# Varying a nanobody against 8-oxo-dGTP diphosphatase

The surface covered by this nanobody, on an alphaproteobacterial 8-oxo-dGTP diphosphatase, took in an acidic helix, strands bearing hydrophobic side chains and several neighbouring loops.

Target sequence: MKNIIVAAGVLINENGDLLITERPPGKNMSGFWEFPGGKLEGSETPELALVRELKEELEIIVLTTYLKPLTFITHEYPQFNLLMLVYILRKWEGNPVSAEKQKLAWVSKERLQEYDMLPADKPIISILTTQNFNPKY

Starting nanobody: QVQLVESGGGLVQAGGSLRLSCVVSGSVGEVIYYGWYRQAPGKQRELVAAISDEGDTTYVDSVKGRFTISKDNAKKTVYLQMNSLKPEDTADYFCNLVYIRRRIREVWGQGTQVTVSS

In silico complex, binder last:
């Protein structure tokens, strides 16, 4: 059984809103929202993987020093285990744009539960809403 | 876009056999595994069998020795051969694909009904 490691980023803007993205659904599929990020490749650290993913998905430039560890999520699937390393960041160069035709939304933490999030991302919402993060810092 | 379409369900007498098929269409990233799940009325959906991209299989204990999951990469099709069927196998059967495209992705078919009469 293999282990798959994913890095994800919670981007917080000046209004305290969080960036989530949605891939368009197929003809018989619902779209889910997610925090941007992706699988570690090669010998990447999680921070370097997240920097790469943010450049590729959103066309922003992020230094690893902008990333603050938030939490990690583990999840067991029938054929593999997921480890998701979650970072928070309030600084980046450029403006996030949809580089891969995904939808983007800036959403307050209080409204995140209105979105159909990927199952693995749902614990992140709980952490953000119960740990008293001040998004305007 | 990725789609899964199941077929092969129906009514069968106890002790009989059915072969379910699940055709995968669309462009997928790195496939991790395919699965067959089932859901009986009033019950939660449960894993029946899974097959990894490398061919490793997993079965729930209640179907071991009776059901076989397999795949045909050329036809982009996943099969569930169900032998020695019992009334408790009656359920909606769903095909599932889990793959990587940046994040973990999961897609489900619409399901096919299997009814095993006593």
């Amino acid at each position: 059984m293999k282990n798959i490691i994913v890095a994800a980023g919670v981007l917080i803007n000046e209004n305290g809103d969080l960036l989530i993205t949605e891939r368009p659904p197929g003809k018989n599929m619902s779209g889910f929202w997610e925090f941007p990020g992706g699988k570690l490749e090669g010998s990447e650290t999680p921070e370097l993987a997240l920097v790469r993913e943010l450049k590729e998905e959103l066309e922003i430039i992020v230094l690893t020093t902008y990333l603050k560890p938030l939490t990690f999520i583990t999840h067991e699937y029938p054929q593999f285990n997921l480890l998701m390393l979650v970072y928070i960041l309030r600084k980046w160069e450029g403006n996030p744009v949809s580089a891969e035709k995904q939808k983007l939304a800036w959403v307050s933490k209080e409204r995140l539960q209105e979105y159909d999030m990927l199952p693995a991302d749902k614990p992140i919402i709980s952490i953000l809403t119960t740990q008293n993060f001040n998004p305007k810092y | 876009q990725v789609q899964l379409v199941e077929s092969g369900g129906g009514l069968v007498q106890a002790g009989g056999s059915l072969r379910l098929s699940c055709v995968v269409s669309g462009s997928v990233g790195e496939v991790i595994y395919y699965g067959w799940y089932r859901q009986a009325p009033g019950k939660q959906r449960e894993l029946v069998a899974a097959i990894s991209d490398e061919g490793d299989t997993t079965y729930v204990d209640s179907v071991k020795g009776r059901f076989t999951i397999s795949k045909d990469n050329a036809k982009k099709t996943v099969y569930l051969q169900m032998n020695s069927l019992k009334p408790e196998d009656t359920a909606d059967y769903f095909c599932n694909l889990v793959y990587i495209r940046r994040r973990i992705r999961e897609v489900w078919g619409q399901g096919t009904q299997v009814t095993v009469s006593s």

Residues are numbered sequentially along each chain, without an antibody scheme. All structures, and every verdict on whether binding rose, fell or held steady, came from computation rather than measurement.

The binder's CDR3 reached the target's acidic residues through Arg102, Arg103 and Arg105, while CDR1 and CDR2 gathered around target Pro78, Gln79 and Phe80. Each variant was built on the current lead, initially the starting nanobody, and compared with it. All substitutions were in the binder.

## Thr58 to Glu and Ile100 to Leu

Predicted affinity was lower with Thr58 to Glu and Ile100 to Leu, and neither was kept. In CDR2, Glu58 preserved the hydrogen bond to target Gln79. In CDR3, Leu100 still rested against target Lys39 but lost target Ile4. Either substitution could have been responsible.

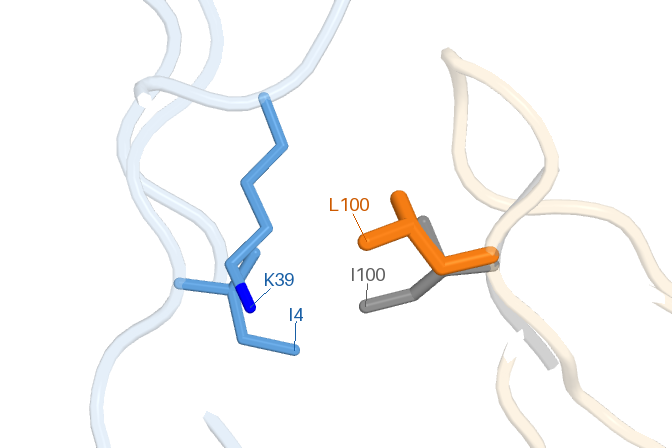
Ile100 to Leu beside target Ile4 and Lys39, with the old side chain gray, the new one orange and target residues blue. Here and below, any dashes link polar atoms that lie close in one sampled model; the text follows the consensus of the predictions, so the two can differ.

## Glu30 to Asp and Ile32 to Leu

Glu30 to Asp with Ile32 to Leu, both in CDR1, left predicted affinity about the same, so the lead stood. The shorter Asp30 gave up the salt bridge to target Lys39, while Leu32 retained target Ile4 and Phe80. Binder Tyr33 and Ser52 picked up target Tyr77 and Gln79, perhaps offsetting losses elsewhere.

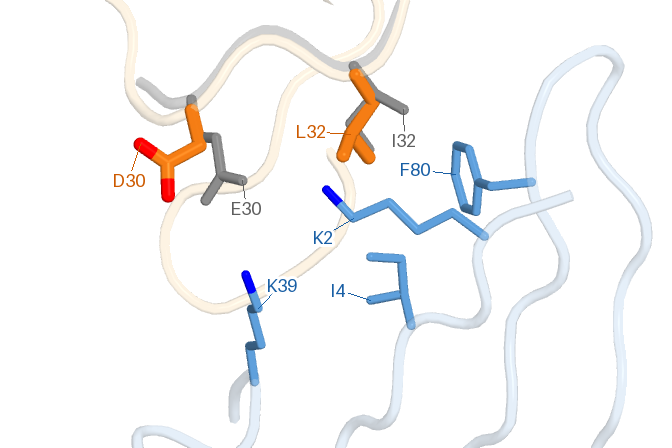
Ile32 to Leu and Glu30 to Asp near target Ile4, Lys39 and Phe80.

## Ile51 to Asn and Ile104 to Trp

The modelled interface deteriorated sharply with Ile51 to Asn and Ile104 to Trp, which were discarded. No reliable binding arrangement emerged. Ile51 had only grazed target Gln79, but Ile104 had nestled among target Ile4, Tyr77, Phe80 and Leu82. Tryptophan may have crowded that patch, or the polar Asn51 may have unsettled the nanobody itself.

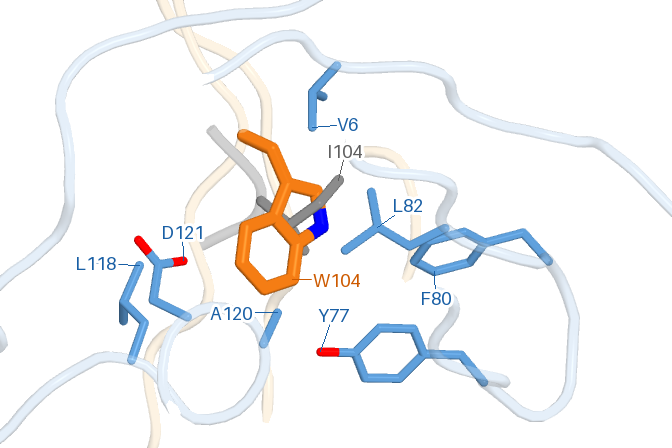
Ile104 to Trp among target Val6, Tyr77, Phe80 and Leu82.

## Arg102 to Lys and Arg103 to Trp

Arg102 to Lys with Arg103 to Trp gave much lower predicted affinity and was rejected. The complex could not be modelled with confidence. Arg102 had formed salt bridges with target Glu53, Glu56 and Glu100, while Arg103 had paired with target Asp121 and hydrogen-bonded to the backbone of target Phe35. Lysine kept the charge at 102, but tryptophan could not supply a salt bridge at 103.

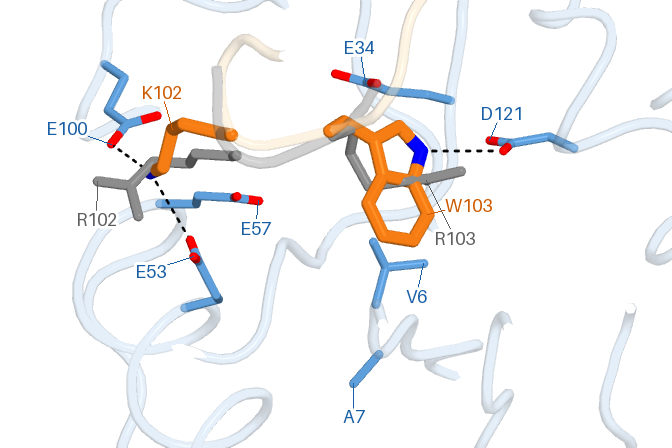
Arg102 to Lys and Arg103 to Trp with target Glu34, Glu53, Glu57, Glu100 and Asp121.

## Glu54 to Leu and Arg103 to Thr

With Glu54 to Leu and Arg103 to Thr, predicted affinity was far lower, and the lead stayed. The binder's placement became uncertain. Glu54 had merely brushed target Lys2, so the likelier cause was position 103, where threonine was uncharged and probably too short to reach target Asp121.

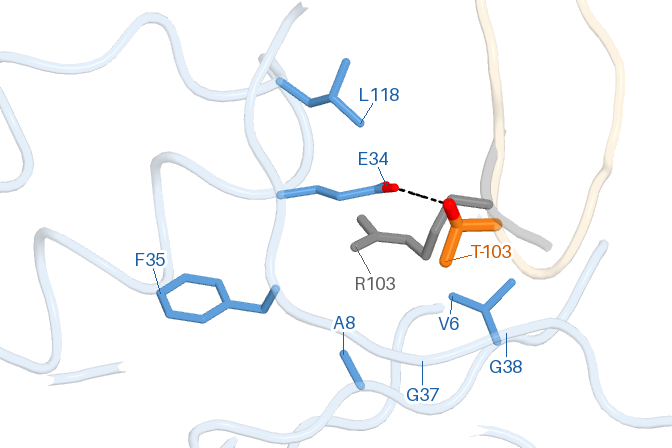
Arg103 to Thr near target Val6, Glu34, Phe35 and Gly37.

## Arg102 to Ser and Ile104 to Phe

Combining Arg102 to Ser and Ile104 to Phe made the modelled interface deteriorate severely, and both were dropped. There was no trustworthy complex to inspect. Serine offered little to fill the space among the target's glutamates, and phenylalanine may have been too bulky beside target Phe80 and Leu82.

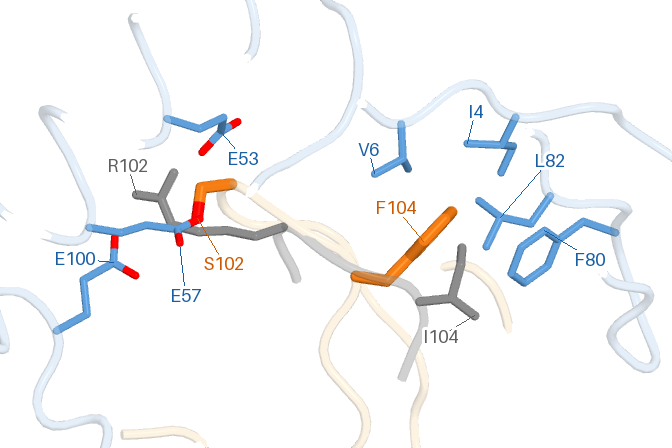
Arg102 to Ser and Ile104 to Phe with target Glu53, Glu57, Phe80, Leu82 and Glu100.

## Ile32 to Leu and Ile100 to Leu

Ile32 to Leu with Ile100 to Leu produced no appreciable change in predicted affinity and did not replace the lead. Leu32 kept target Ile4 and Phe80, while Leu100 touched only target Lys39. Binder Tyr33 and Ser52 again gained target Tyr77 and Gln79, suggesting that Leu32 encouraged this adjustment.

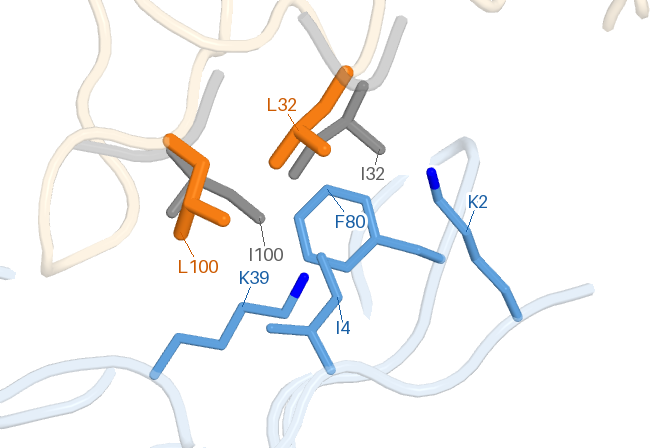
Ile32 to Leu and Ile100 to Leu beside target Ile4, Lys39 and Phe80.

## Tyr33 to Arg and Arg102 to Glu

Predicted affinity was far lower after Tyr33 to Arg and Arg102 to Glu, so neither went forward. The binder could not be positioned reliably. The variant removed an aromatic ring from target Pro78, Gln79 and Phe80, and introduced a negative charge where the target's glutamates would probably repel it.

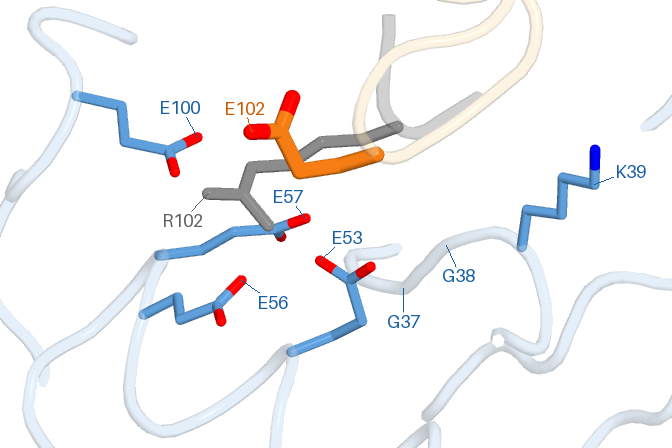
Arg102 to Glu near target Glu53, Glu56, Glu57 and Glu100.

## Ile32 to Leu and Ile100 to Val

The modelled interface improved with Ile32 to Leu and Ile100 to Val, and this variant became the current lead. Leu32 lay against target Phe80 and Val100 against target Lys39, with the Tyr77 and Gln79 contacts gained as before. Only valine distinguished it from the double leucine variant, so the smaller side chain apparently suited this setting. The contacts did not explain why, since binder residues 32, 100 and 104 all lost target Ile4.

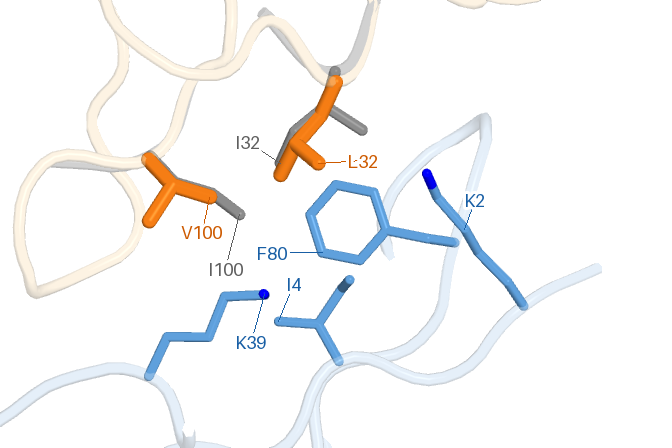
Ile32 to Leu and Ile100 to Val beside target Ile4, Lys39 and Phe80.

## Val100 to Ile and Arg102 to Gly

Val100 to Ile with Arg102 to Gly gave lower predicted affinity and was set aside. Ile100 regained target Ile4. Gly102 kept the backbone hydrogen bond to target Lys39 but lost all side-chain contact with the glutamates, a plausible cost. The complex still formed in the model, so arginine was not indispensable there.

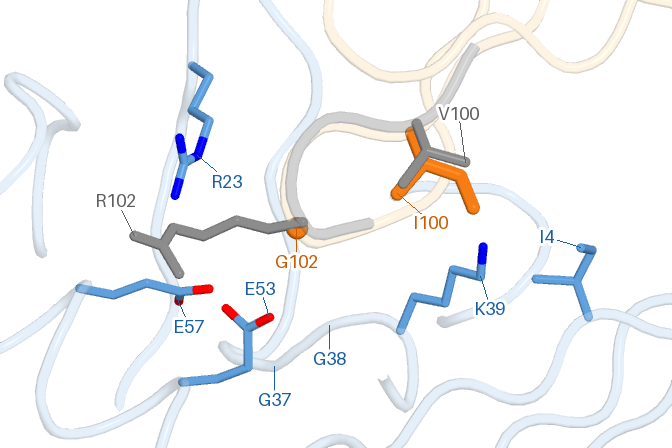
Arg102 to Gly and Val100 to Ile with target Ile4, Lys39, Glu53 and Glu57.

## Arg103 to Tyr and Arg105 to Glu

A steep deterioration of the modelled interface followed Arg103 to Tyr and Arg105 to Glu, and the lead was retained. No dependable complex was obtained. The arginines had formed salt bridges with target Asp121 and Glu34, respectively. Glu105 might have complemented target Arg23, but would also have faced the like charge of Glu34.

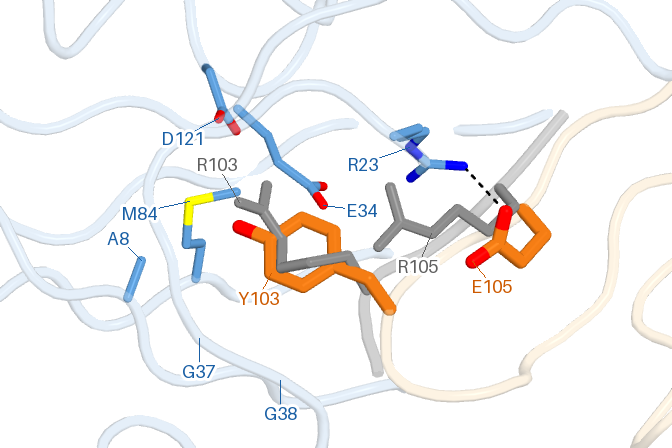
Arg103 to Tyr and Arg105 to Glu near target Arg23, Glu34 and Asp121.

## Ala50 to Tyr and Glu106 to Leu

Ala50 to Tyr and Glu106 to Leu lowered predicted affinity and were not adopted. Tyr50 stayed against target Gln79, and Leu106 made fuller contact with target Tyr77. However, binder Tyr33 lost target Tyr77 and Pro78 while gaining a hydrogen bond to the Gln79 backbone, and binder Leu32 lost target Phe80. The larger residue at 50 may have displaced CDR1.

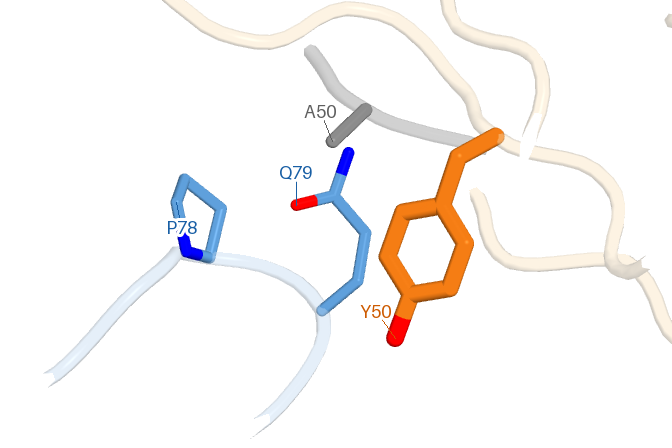
Ala50 to Tyr beside target Pro78 and Gln79.

## Arg101 to Asn and Arg102 to His

Predicted affinity was higher with Arg101 to Asn and Arg102 to His, and both entered the current lead. Each arginine had sat close to the like charge of target Arg23, and Arg102 also near target Arg52. His102 replaced salt bridges with hydrogen bonds to target Glu53 and Glu100, lay against Glu56 and Glu57, and kept the backbone bond to Lys39. The pair probably relieved repulsion while keeping the acidic site filled.

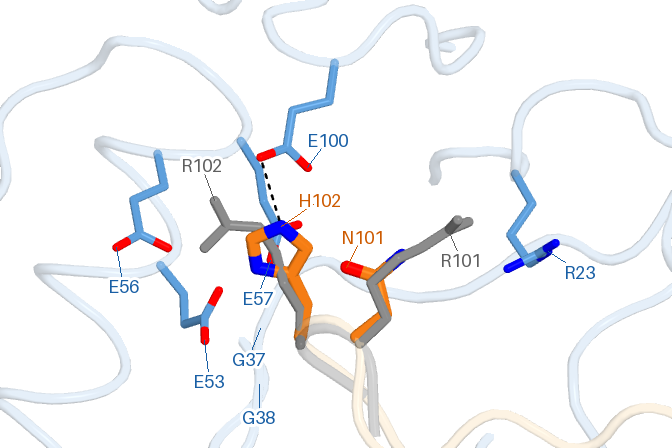
Arg102 to His and Arg101 to Asn with target Arg23, Glu53, Glu56, Glu57 and Glu100.

## Glu30 to Ile and Leu32 to Thr

The modelled interface deteriorated with Glu30 to Ile and Leu32 to Thr, leaving the lead in place. Ile30 made no lasting contact where glutamate had paired with target Lys39. Thr32 kept target Phe80 but not Ile4. Both contacts had been lost before without a net penalty, so neither loss alone was a clear explanation.

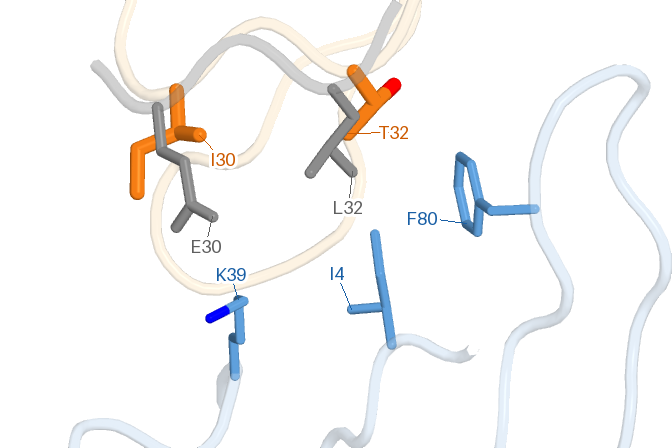
Leu32 to Thr and Glu30 to Ile near target Ile4, Lys39 and Phe80.

## Ala50 to Ser and Val107 to Ile

Ala50 to Ser with Val107 to Ile raised predicted affinity, and the variant took over as the current lead. Ser50, small like alanine but bearing a hydroxyl, hydrogen-bonded to target Gln79, although binder Thr58 lost its own bond there. At the end of CDR3, Val107 had only skimmed target Met29, whereas the longer Ile107 settled against target Pro25. Either could have contributed.

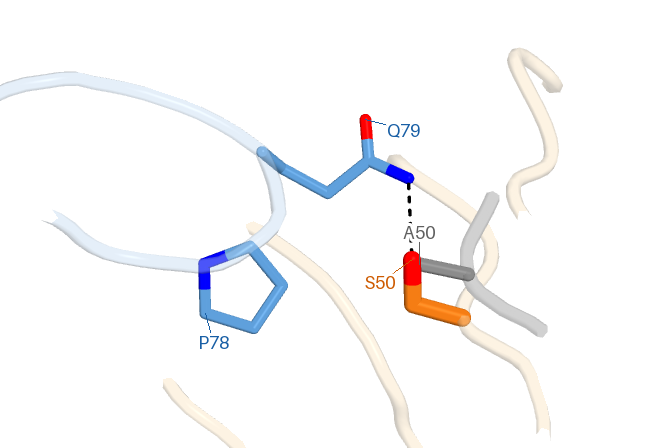
Ala50 to Ser beside target Pro78 and Gln79.

## Glu30 to Ile and Arg103 to His

For Glu30 to Ile with Arg103 to His, predicted affinity was much lower, and the lead was unchanged. Ile30 again forfeited the salt bridge to target Lys39. His103 touched target Val6 and Glu34 but lost the Asp121 salt bridge and the Phe35 backbone bond. Ile30 had appeared earlier with a milder decline, which pointed toward position 103.

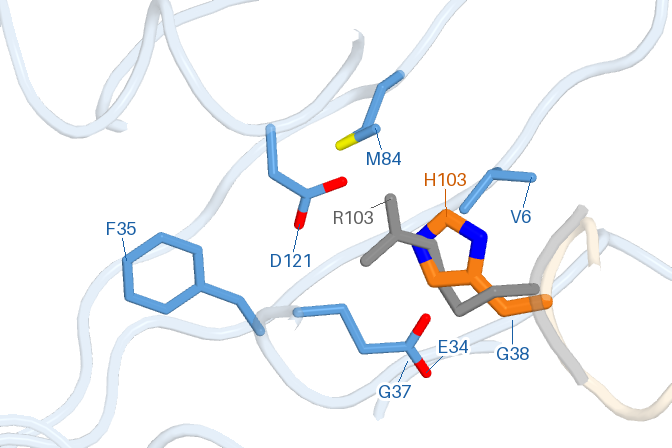
Arg103 to His among target Val6, Glu34, Phe35, Gly37 and Asp121.

## The resulting design

The best design overall carried Ile32 to Leu, Ala50 to Ser, Ile100 to Val, Arg101 to Asn, Arg102 to His and Val107 to Ile. Its interface was modelled confidently, and its predicted affinity was far higher than at the start.

Final nanobody: QVQLVESGGGLVQAGGSLRLSCVVSGSVGEVLYYGWYRQAPGKQRELVASISDEGDTTYVDSVKGRFTISKDNAKKTVYLQMNSLKPEDTADYFCNLVYVNHRIREIWGQGTQVTVSS

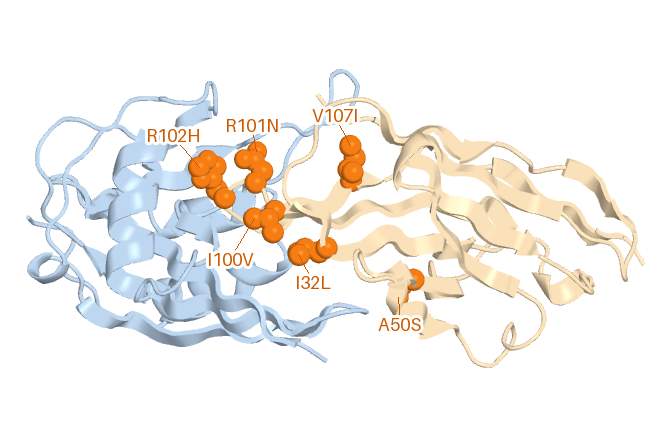
The whole final complex, with the target pale blue, the binder pale orange and side chains differing from the start as orange spheres.

## What this target wants from a binder

The predictions favored arginine at binder position 103, long enough to reach target Asp121 and the Phe35 backbone. Every variant replacing it fared far worse, although each carried another substitution. They also favored keeping binder Arg105 against target Glu34 and binder Glu30 against target Lys39. More positive charge was not always better: histidine at 102, hydrogen-bonding to the target's glutamates, together with neutral asparagine at 101, outperformed two arginines.

Around target Tyr77 to Phe80, the models favored binder Tyr33, moderate aliphatic side chains at 32 and 104, and a small polar residue at 50 facing Gln79. Valine suited position 100, and isoleucine at 107 reached target Pro25. On the evidence of these paired substitutions, the predictions argued against aromatic bulk at 50 or 104, acidic residues at 102 or 105, and very small residues at 102.